# Nanobody replacements against the transcriptional regulator Xre

The target is the HTH-type transcriptional regulator Xre from Paenibacillaceae.

Target sequence: MTMGDRLRELRLRKSLSQEDVAKQIGITRSAYSHYEINNRQPVYETLKKLAVLFQVSLDYIIGGEPSKPETPVTPEAIEIIRILNSMDQDKRKQSIDRMMAVIRQAD

Starting nanobody binder, numbered sequentially along the chain: EVQLAESGGGLVEPGGSLRLSCAASGRTFSNYDMGWGRQAPGKQRELVATIITSGKTYYVDSVKGRFTISRDNAKNTVYLQMNSLKPEDTAVYYCNAEILTPKEADDSSWGQGTQVTVSS

All structures and binding effects described here are predictions, and none has been measured.

1. The mutant p.Asp33Trp alters a binder CDR1 aspartate that forms a salt bridge with target Arg8. Computed binding goes down sharply, and the starting design remains the parent sequence. The mutant cannot be placed reliably on the target. Tryptophan removes the charge that complements the arginine and adds considerable bulk, either of which could be responsible.

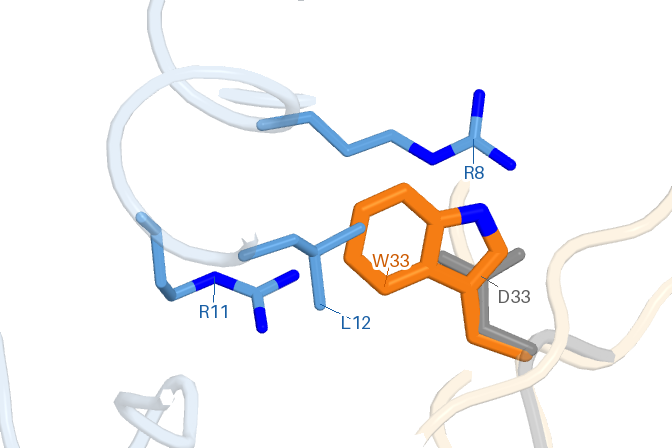
The p.Asp33Trp mutant overlaid on the parent pose, with the old side chain gray, the new one orange, and target Arg8, Arg11 and Leu12 blue. Throughout, dashed lines are the polar contacts of just the one model drawn; the discussion ignores those that don't recur across predictions.

2. This mutant combines p.Tyr58Pro in CDR2 with p.Leu100Ile, p.Pro102Ala and p.Asp107Gly in CDR3. Binder Tyr58 rests against target Leu12 and Arg13, Leu100 against target Arg8, and Pro102 against target Ile37, while Asp107 grazes target Arg29. The predicted loss is large, and the set is dropped. No dependable complex emerges. Losing the aromatic ring may matter, but the four effects cannot be separated.

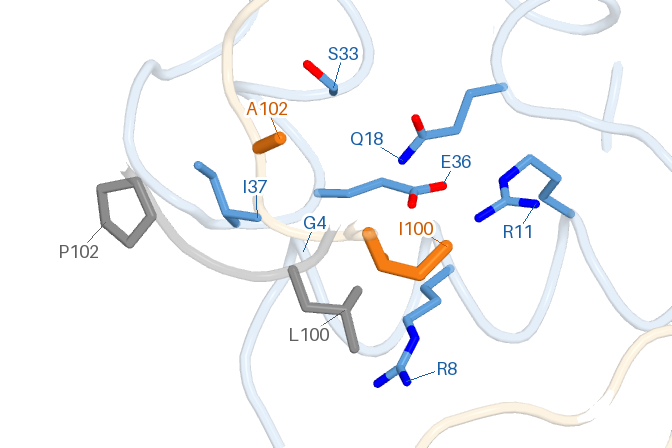
The p.Leu100Ile and p.Pro102Ala replacements overlaid on the parent pose, with target residues including Arg8 and Ile37.

3. The single replacement p.Tyr58Trp enlarges the CDR2 ring that lies against target Leu12 and Arg13. Predicted affinity is much lower, so tyrosine stays. The binding geometry becomes uncertain. Aromatic character alone appears insufficient here, perhaps because the wider indole fits poorly.

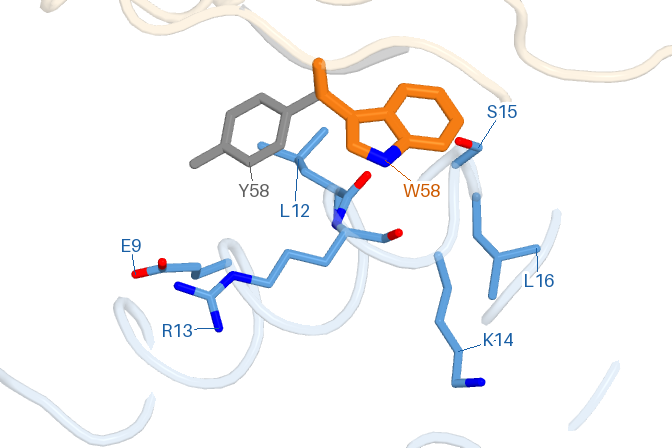
The p.Tyr58Trp mutant overlaid on the parent pose near target Glu9, Leu12 and Arg13.

4. With p.Asp107Lys, the charge is reversed at a CDR3 position in marginal contact with target Arg29. Computed binding is essentially unchanged, and the parent sequence stands. Binder Lys107 makes a backbone hydrogen bond to that arginine and Asp106 gains packing against target Ser30, while framework Trp110 loses its hydrogen bond to target Glu19. Charge at position 107 seems to matter little.

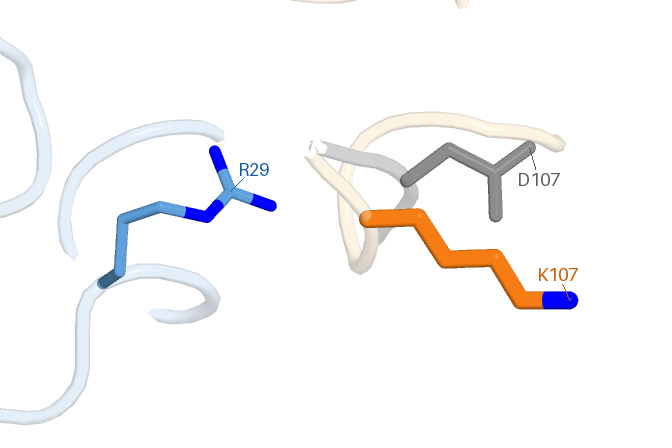
The p.Asp107Lys replacement beside target Arg29.

5. The mutant p.Asp107Gly removes the same side chain, which only brushes target Arg29. It is disfavored by the calculation and set aside. The glancing contact persists, but binder Glu98 loses its salt bridge to target Arg11, and Trp110 its bond to target Glu19. Since lysine is tolerated, the cost may come from glycine loosening the loop.

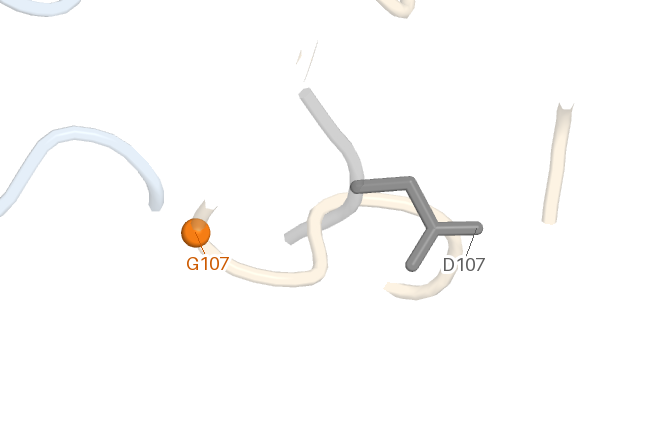
The p.Asp107Gly site, with the parent binder overlaid on the mutant pose.

6. In CDR3, p.Thr101Tyr puts a ring where threonine just reaches target Ile37. Predicted affinity is lower, and threonine is retained. The tyrosine does pack against that isoleucine, and the binder adds contacts with target Leu12 and Glu19. However, framework Val60 loses its packing against target Ser15, and Glu98 its bridge to target Arg11. The new contacts may come at the price of a shifted fit elsewhere.

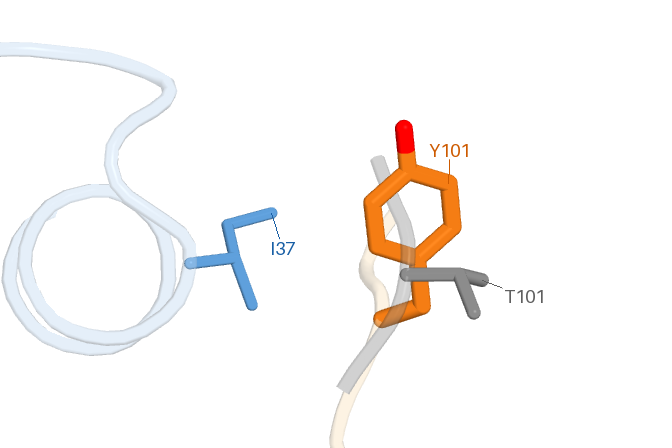
The p.Thr101Tyr replacement beside target Ile37.

7. Here p.Asp33Glu, p.Tyr59Val, p.Thr101Tyr and p.Ala105Gly come together. Binder Asp33 pairs with target Arg8, while Tyr59 and Thr101 skim target Ser15 and Ile37, respectively. CDR3 Ala105 bonds through its backbone to target Arg29 and Ser33 and rests on His34. Computed binding goes down, and none is kept. Binder Glu33 now pairs with target Arg11, whereas Glu98 loses that partner and sits near the like charge of target Glu19. Tyr101 meets target Ile37, but Val59 and Gly105 make no lasting contact. Both the rearranged charges and the lost alanine contacts could contribute.

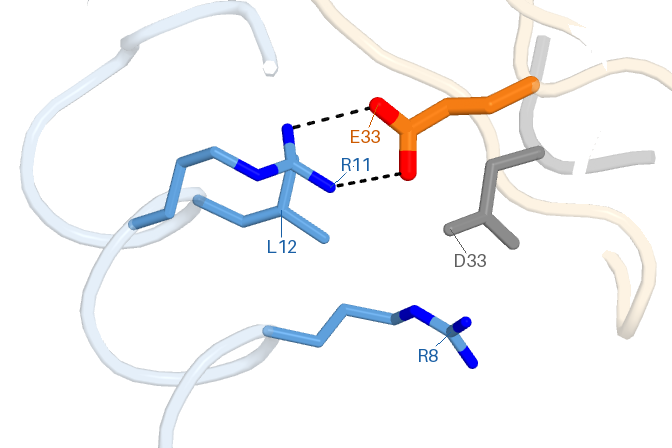
The p.Asp33Glu replacement with target Arg8, Arg11 and Leu12.

8. The mutant p.Ile99Gly removes a branched CDR3 side chain that has only slight contact with target Gln18. The result is a predicted gain, and this becomes the parent sequence. Glycine makes no persistent target contact, so the contacts do not explain the improvement. Extra backbone freedom might help the loop settle.

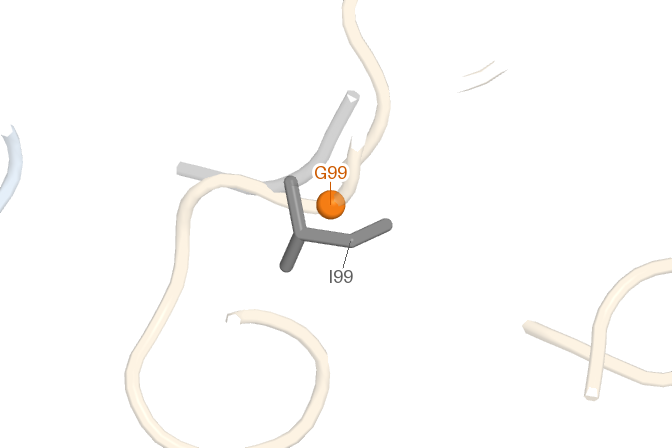
The binder at the p.Ile99Gly site.

9. In CDR2, p.Lys56Arg changes a lysine that forms a salt bridge with target Glu9 and lies near the positive target Arg13. The calculation strongly disfavors it, and lysine stays. No trustworthy pose is available to inspect. Because the charge is conserved, the broader guanidinium group may be hard to accommodate beside another arginine.

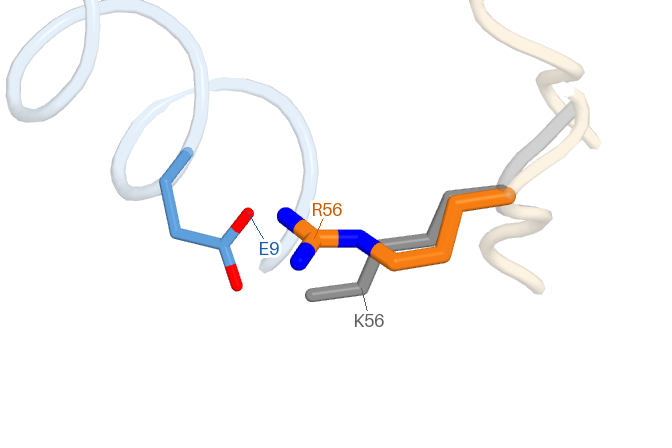
The p.Lys56Arg mutant overlaid on the parent pose beside target Glu9.

10. This mutant carries p.Thr53Val, p.Tyr58Leu, p.Leu100Pro and p.Asp106Thr. In the parent sequence, Thr53 hydrogen-bonds to target Arg8, which Leu100 also contacts. Binder Tyr58 bonds to target Glu9 and lies against Leu12, while binder Asp106 bonds to target Ser30, His34 and, through its own backbone, Arg29. Predicted affinity is far lower, and the set is discarded. The complex is too uncertain to assign contacts. Three hydrogen-bonding side chains change at once, a plausible cost that cannot be pinned on any one.

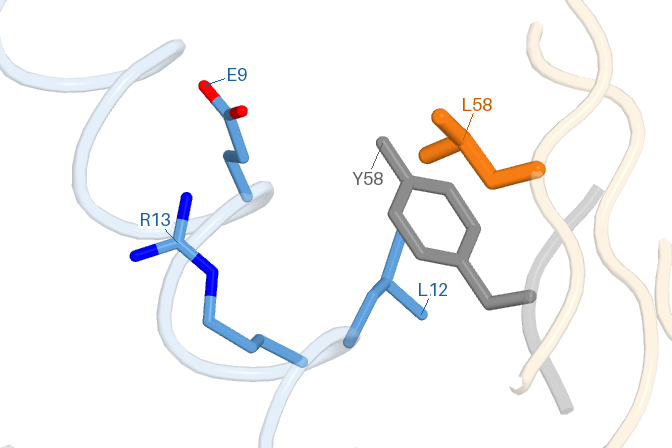
The p.Tyr58Leu replacement with target Glu9, Leu12 and Arg13.

11. The replacements p.Thr50Val, p.Ile52Glu, p.Pro102Leu and p.Ala105Tyr span CDR2 and CDR3. Binder Thr50 sits against target Leu12 and Ile52 against target Arg8, and Pro102 grazes target Ile37. Binder Ala105 contacts target Arg29, Ser33 and His34. A large predicted loss leaves the parent sequence as it is. No reliable arrangement is found. Crowding at position 105 or lost nonpolar packing at 52 could be involved, though neither is isolated.

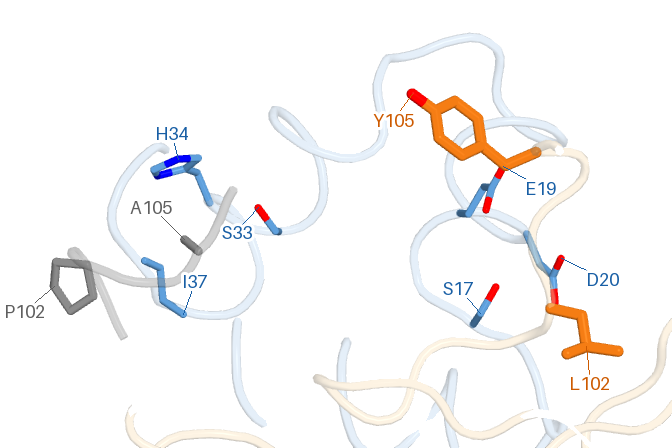
The p.Ala105Tyr and p.Pro102Leu replacements overlaid on the parent pose, with target residues including Ser33, His34 and Ile37.

12. On its own, p.Asp33Glu adds one methylene to the binder acid that pairs with target Arg8. Computed binding goes down steeply, so aspartate is retained. Glutamate bridges both target Arg8 and Arg11, and binder Asp107 gains a backbone bond to target Arg29, but binder Glu98 loses its bridge to target Arg11. The two acids may compete for that arginine, although the contacts do not account for so large a loss.

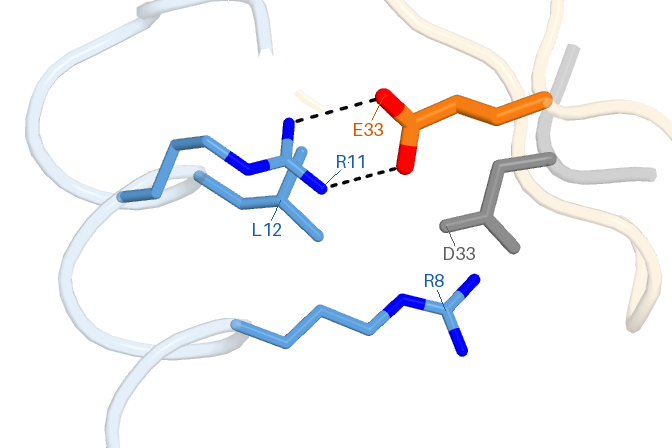
The p.Asp33Glu replacement among target Arg8, Arg11 and Leu12.

13. The mutant p.Leu100Phe places an aromatic ring where a CDR3 leucine leans on target Arg8. Predicted affinity is higher, and the replacement joins Gly99 in the parent sequence. Phenylalanine keeps the arginine contact and also reaches target Ile37. Its larger, flat surface probably spans the two residues more effectively.

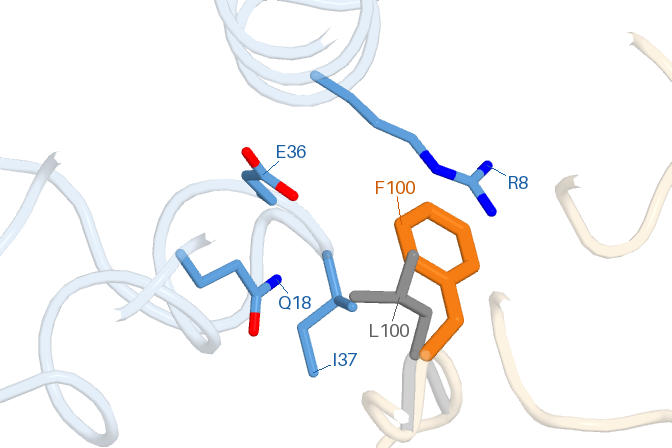
The p.Leu100Phe replacement with target Arg8, Gln18, Glu36 and Ile37.

14. Within CDR3, p.Glu98Ser, p.Phe100Ala, p.Pro102Lys and p.Lys103Glu are combined. Binder Glu98 bridges target Arg11 and bonds to the backbone of target Gln18. Phe100 contacts target Arg8 and Ile37, Pro102 also contacts that isoleucine, and Lys103 has no stable partner on the target. The mutant is favored by the calculation and becomes the parent sequence. Ser98 and Ala100 retain only faint contacts, and Glu103 makes no steady one. Binder Lys102 lies against target Asn39, and Ser108 gains a hydrogen bond to target Glu19. The loop may sit better overall, but no single replacement can take the credit. In this combination, both the Glu98 bridge and the phenylalanine are dispensable.

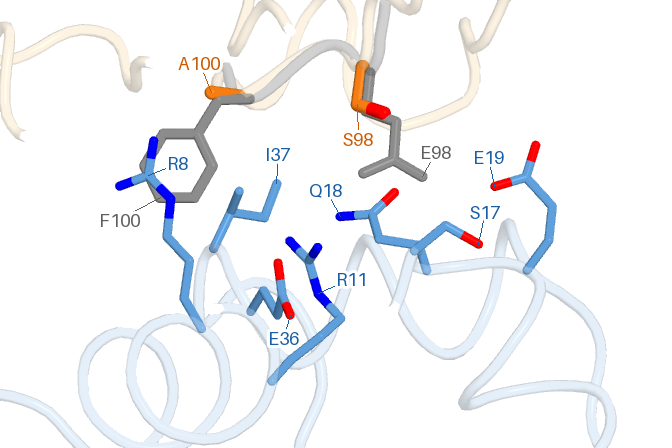
The p.Glu98Ser and p.Phe100Ala replacements, with target residues including Arg8, Arg11, Gln18 and Ile37.

15. This mutant joins p.Ile52Thr, p.Lys56Arg, p.Tyr58Asp and p.Ser108Arg. The three CDR2 residues together engage target Arg8, Glu9, Leu12 and Arg13, while binder Ser108 bonds to target Glu19 and rests against Arg29. Predicted affinity is much lower, and nothing is carried forward. The binder has no well-defined placement. Arginine at 56 is costly alone in an earlier parent sequence, and aspartate at 58 could repel target Glu9, but their shares are unknown.

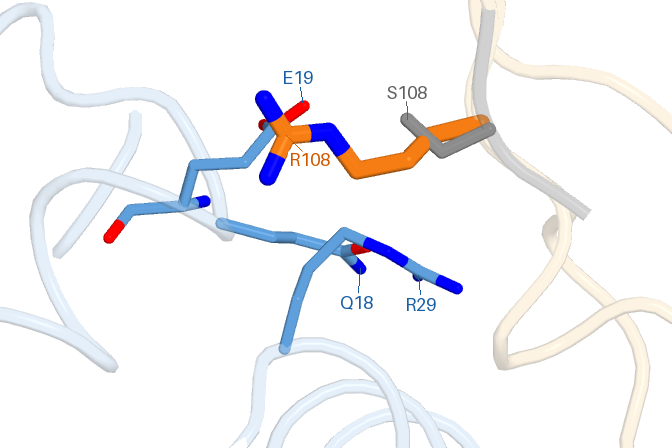
The p.Ser108Arg replacement overlaid on the parent pose near target Gln18, Glu19 and Arg29.

16. With p.Ser108Gly, CDR3 gives up the serine that bonds to target Glu19 and touches Arg29. Computed binding stays about level, and the parent sequence keeps serine. Glycine lacks the hydrogen bond and only skims the arginine, suggesting that these contacts add little net benefit.

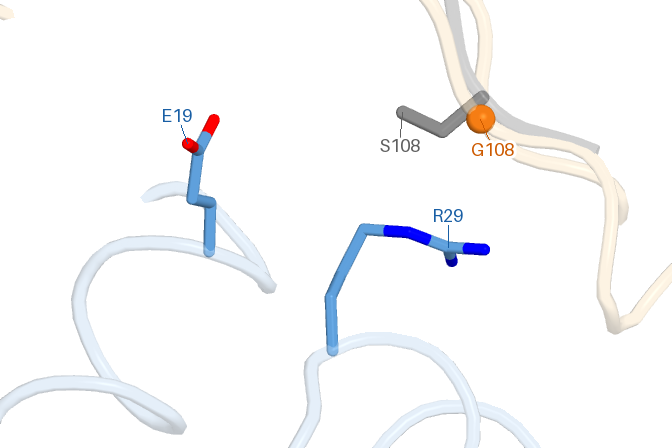
The p.Ser108Gly replacement with target Glu19 and Arg29.

17. The mutant p.Ala105Leu enlarges a CDR3 residue whose backbone bonds to target Arg29 and Ser33 and which nestles against His34 and Ile37. The predicted loss is large, so alanine stays. Leucine touches target Ser33, His34 and Ile37, but both backbone bonds disappear. Binder Asp106 also loses its bond to target His34, and Ser108 and Trp110 lose theirs to target Glu19. The added bulk probably props the loop away from the target helix.

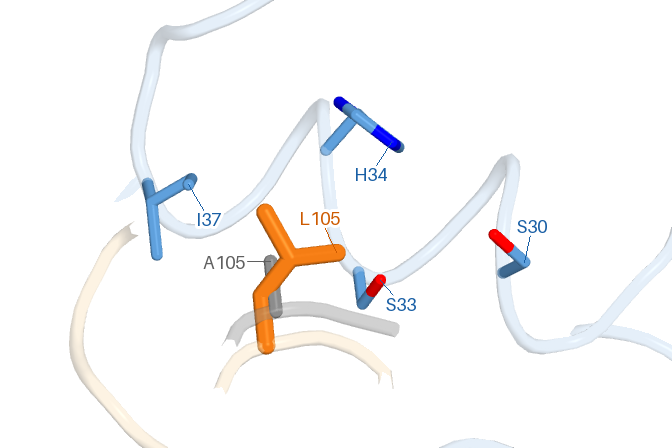
The p.Ala105Leu replacement with target Ser30, Ser33, His34 and Ile37.

18. In CDR2, p.Ile52Phe substitutes a ring for the branched side chain lying against target Arg8. Computed binding goes down markedly, and isoleucine is kept. The prediction yields no credible pose, so the cause is uncertain, but the site may lack room for phenylalanine.

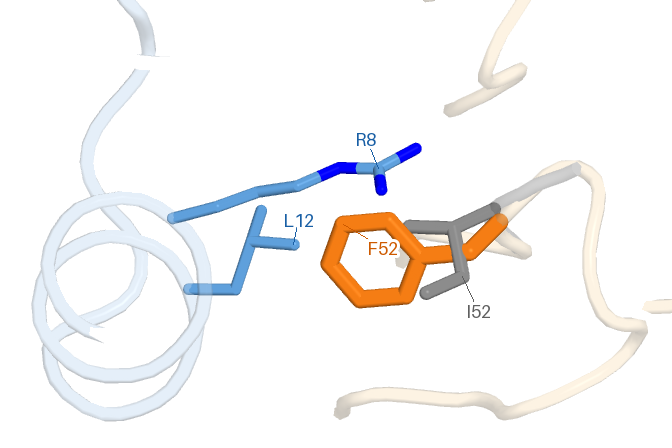
The p.Ile52Phe mutant overlaid on the parent pose near target Arg8 and Leu12.

The best design overall is mutant 14, with a confidently modelled interface and far higher predicted affinity than the start. Relative to the starting nanobody, it carries p.Glu98Ser, p.Ile99Gly, p.Leu100Ala, p.Pro102Lys and p.Lys103Glu.

Final sequence: EVQLAESGGGLVEPGGSLRLSCAASGRTFSNYDMGWGRQAPGKQRELVATIITSGKTYYVDSVKGRFTISRDNAKNTVYLQMNSLKPEDTAVYYCNASGATKEEADDSSWGQGTQVTVSS

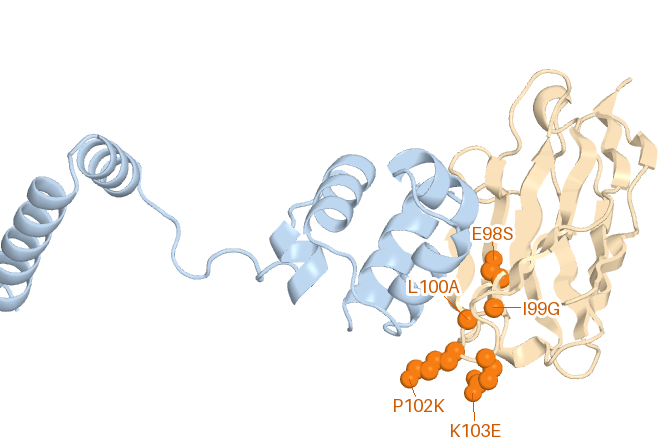
The final complex, with the target pale blue, the binder pale orange, and side chains that differ from the start as orange spheres.

The predictions favor a binder that preserves two contact patches. Along the target helix bearing Arg8 to Arg13, they favor a short acid at binder position 33 and isoleucine at 52 for target Arg8, lysine at 56 for target Glu9, and tyrosine at 58 across target Glu9, Leu12 and Arg13. Even chemically similar but larger residues at these four positions bring large predicted losses. Binder Leu47, Thr50 and Val60 extend this patch over target Leu12, Ser15 and Leu16, though none is tested alone.

Against target Arg29 to Ile37, the predictions favor alanine at binder position 105, apparently small enough to let the backbone form its hydrogen bonds. Neighboring Asp106, changed only in combination, supplies polar contacts to target Ser30 and His34. Binder Ser108 and Trp110 bond to target Glu19, but either bond can be lost with little computed effect.

All predicted gains arise within binder positions 98 to 103, where the favored arrangement is small residues at 98 to 100 together with Lys102 and Glu103. The calculations argue against tyrosine at 101, glycine at 107, added bulk at 33, 52, 56, 58 or 105, and choosing a replacement simply because it adds a contact.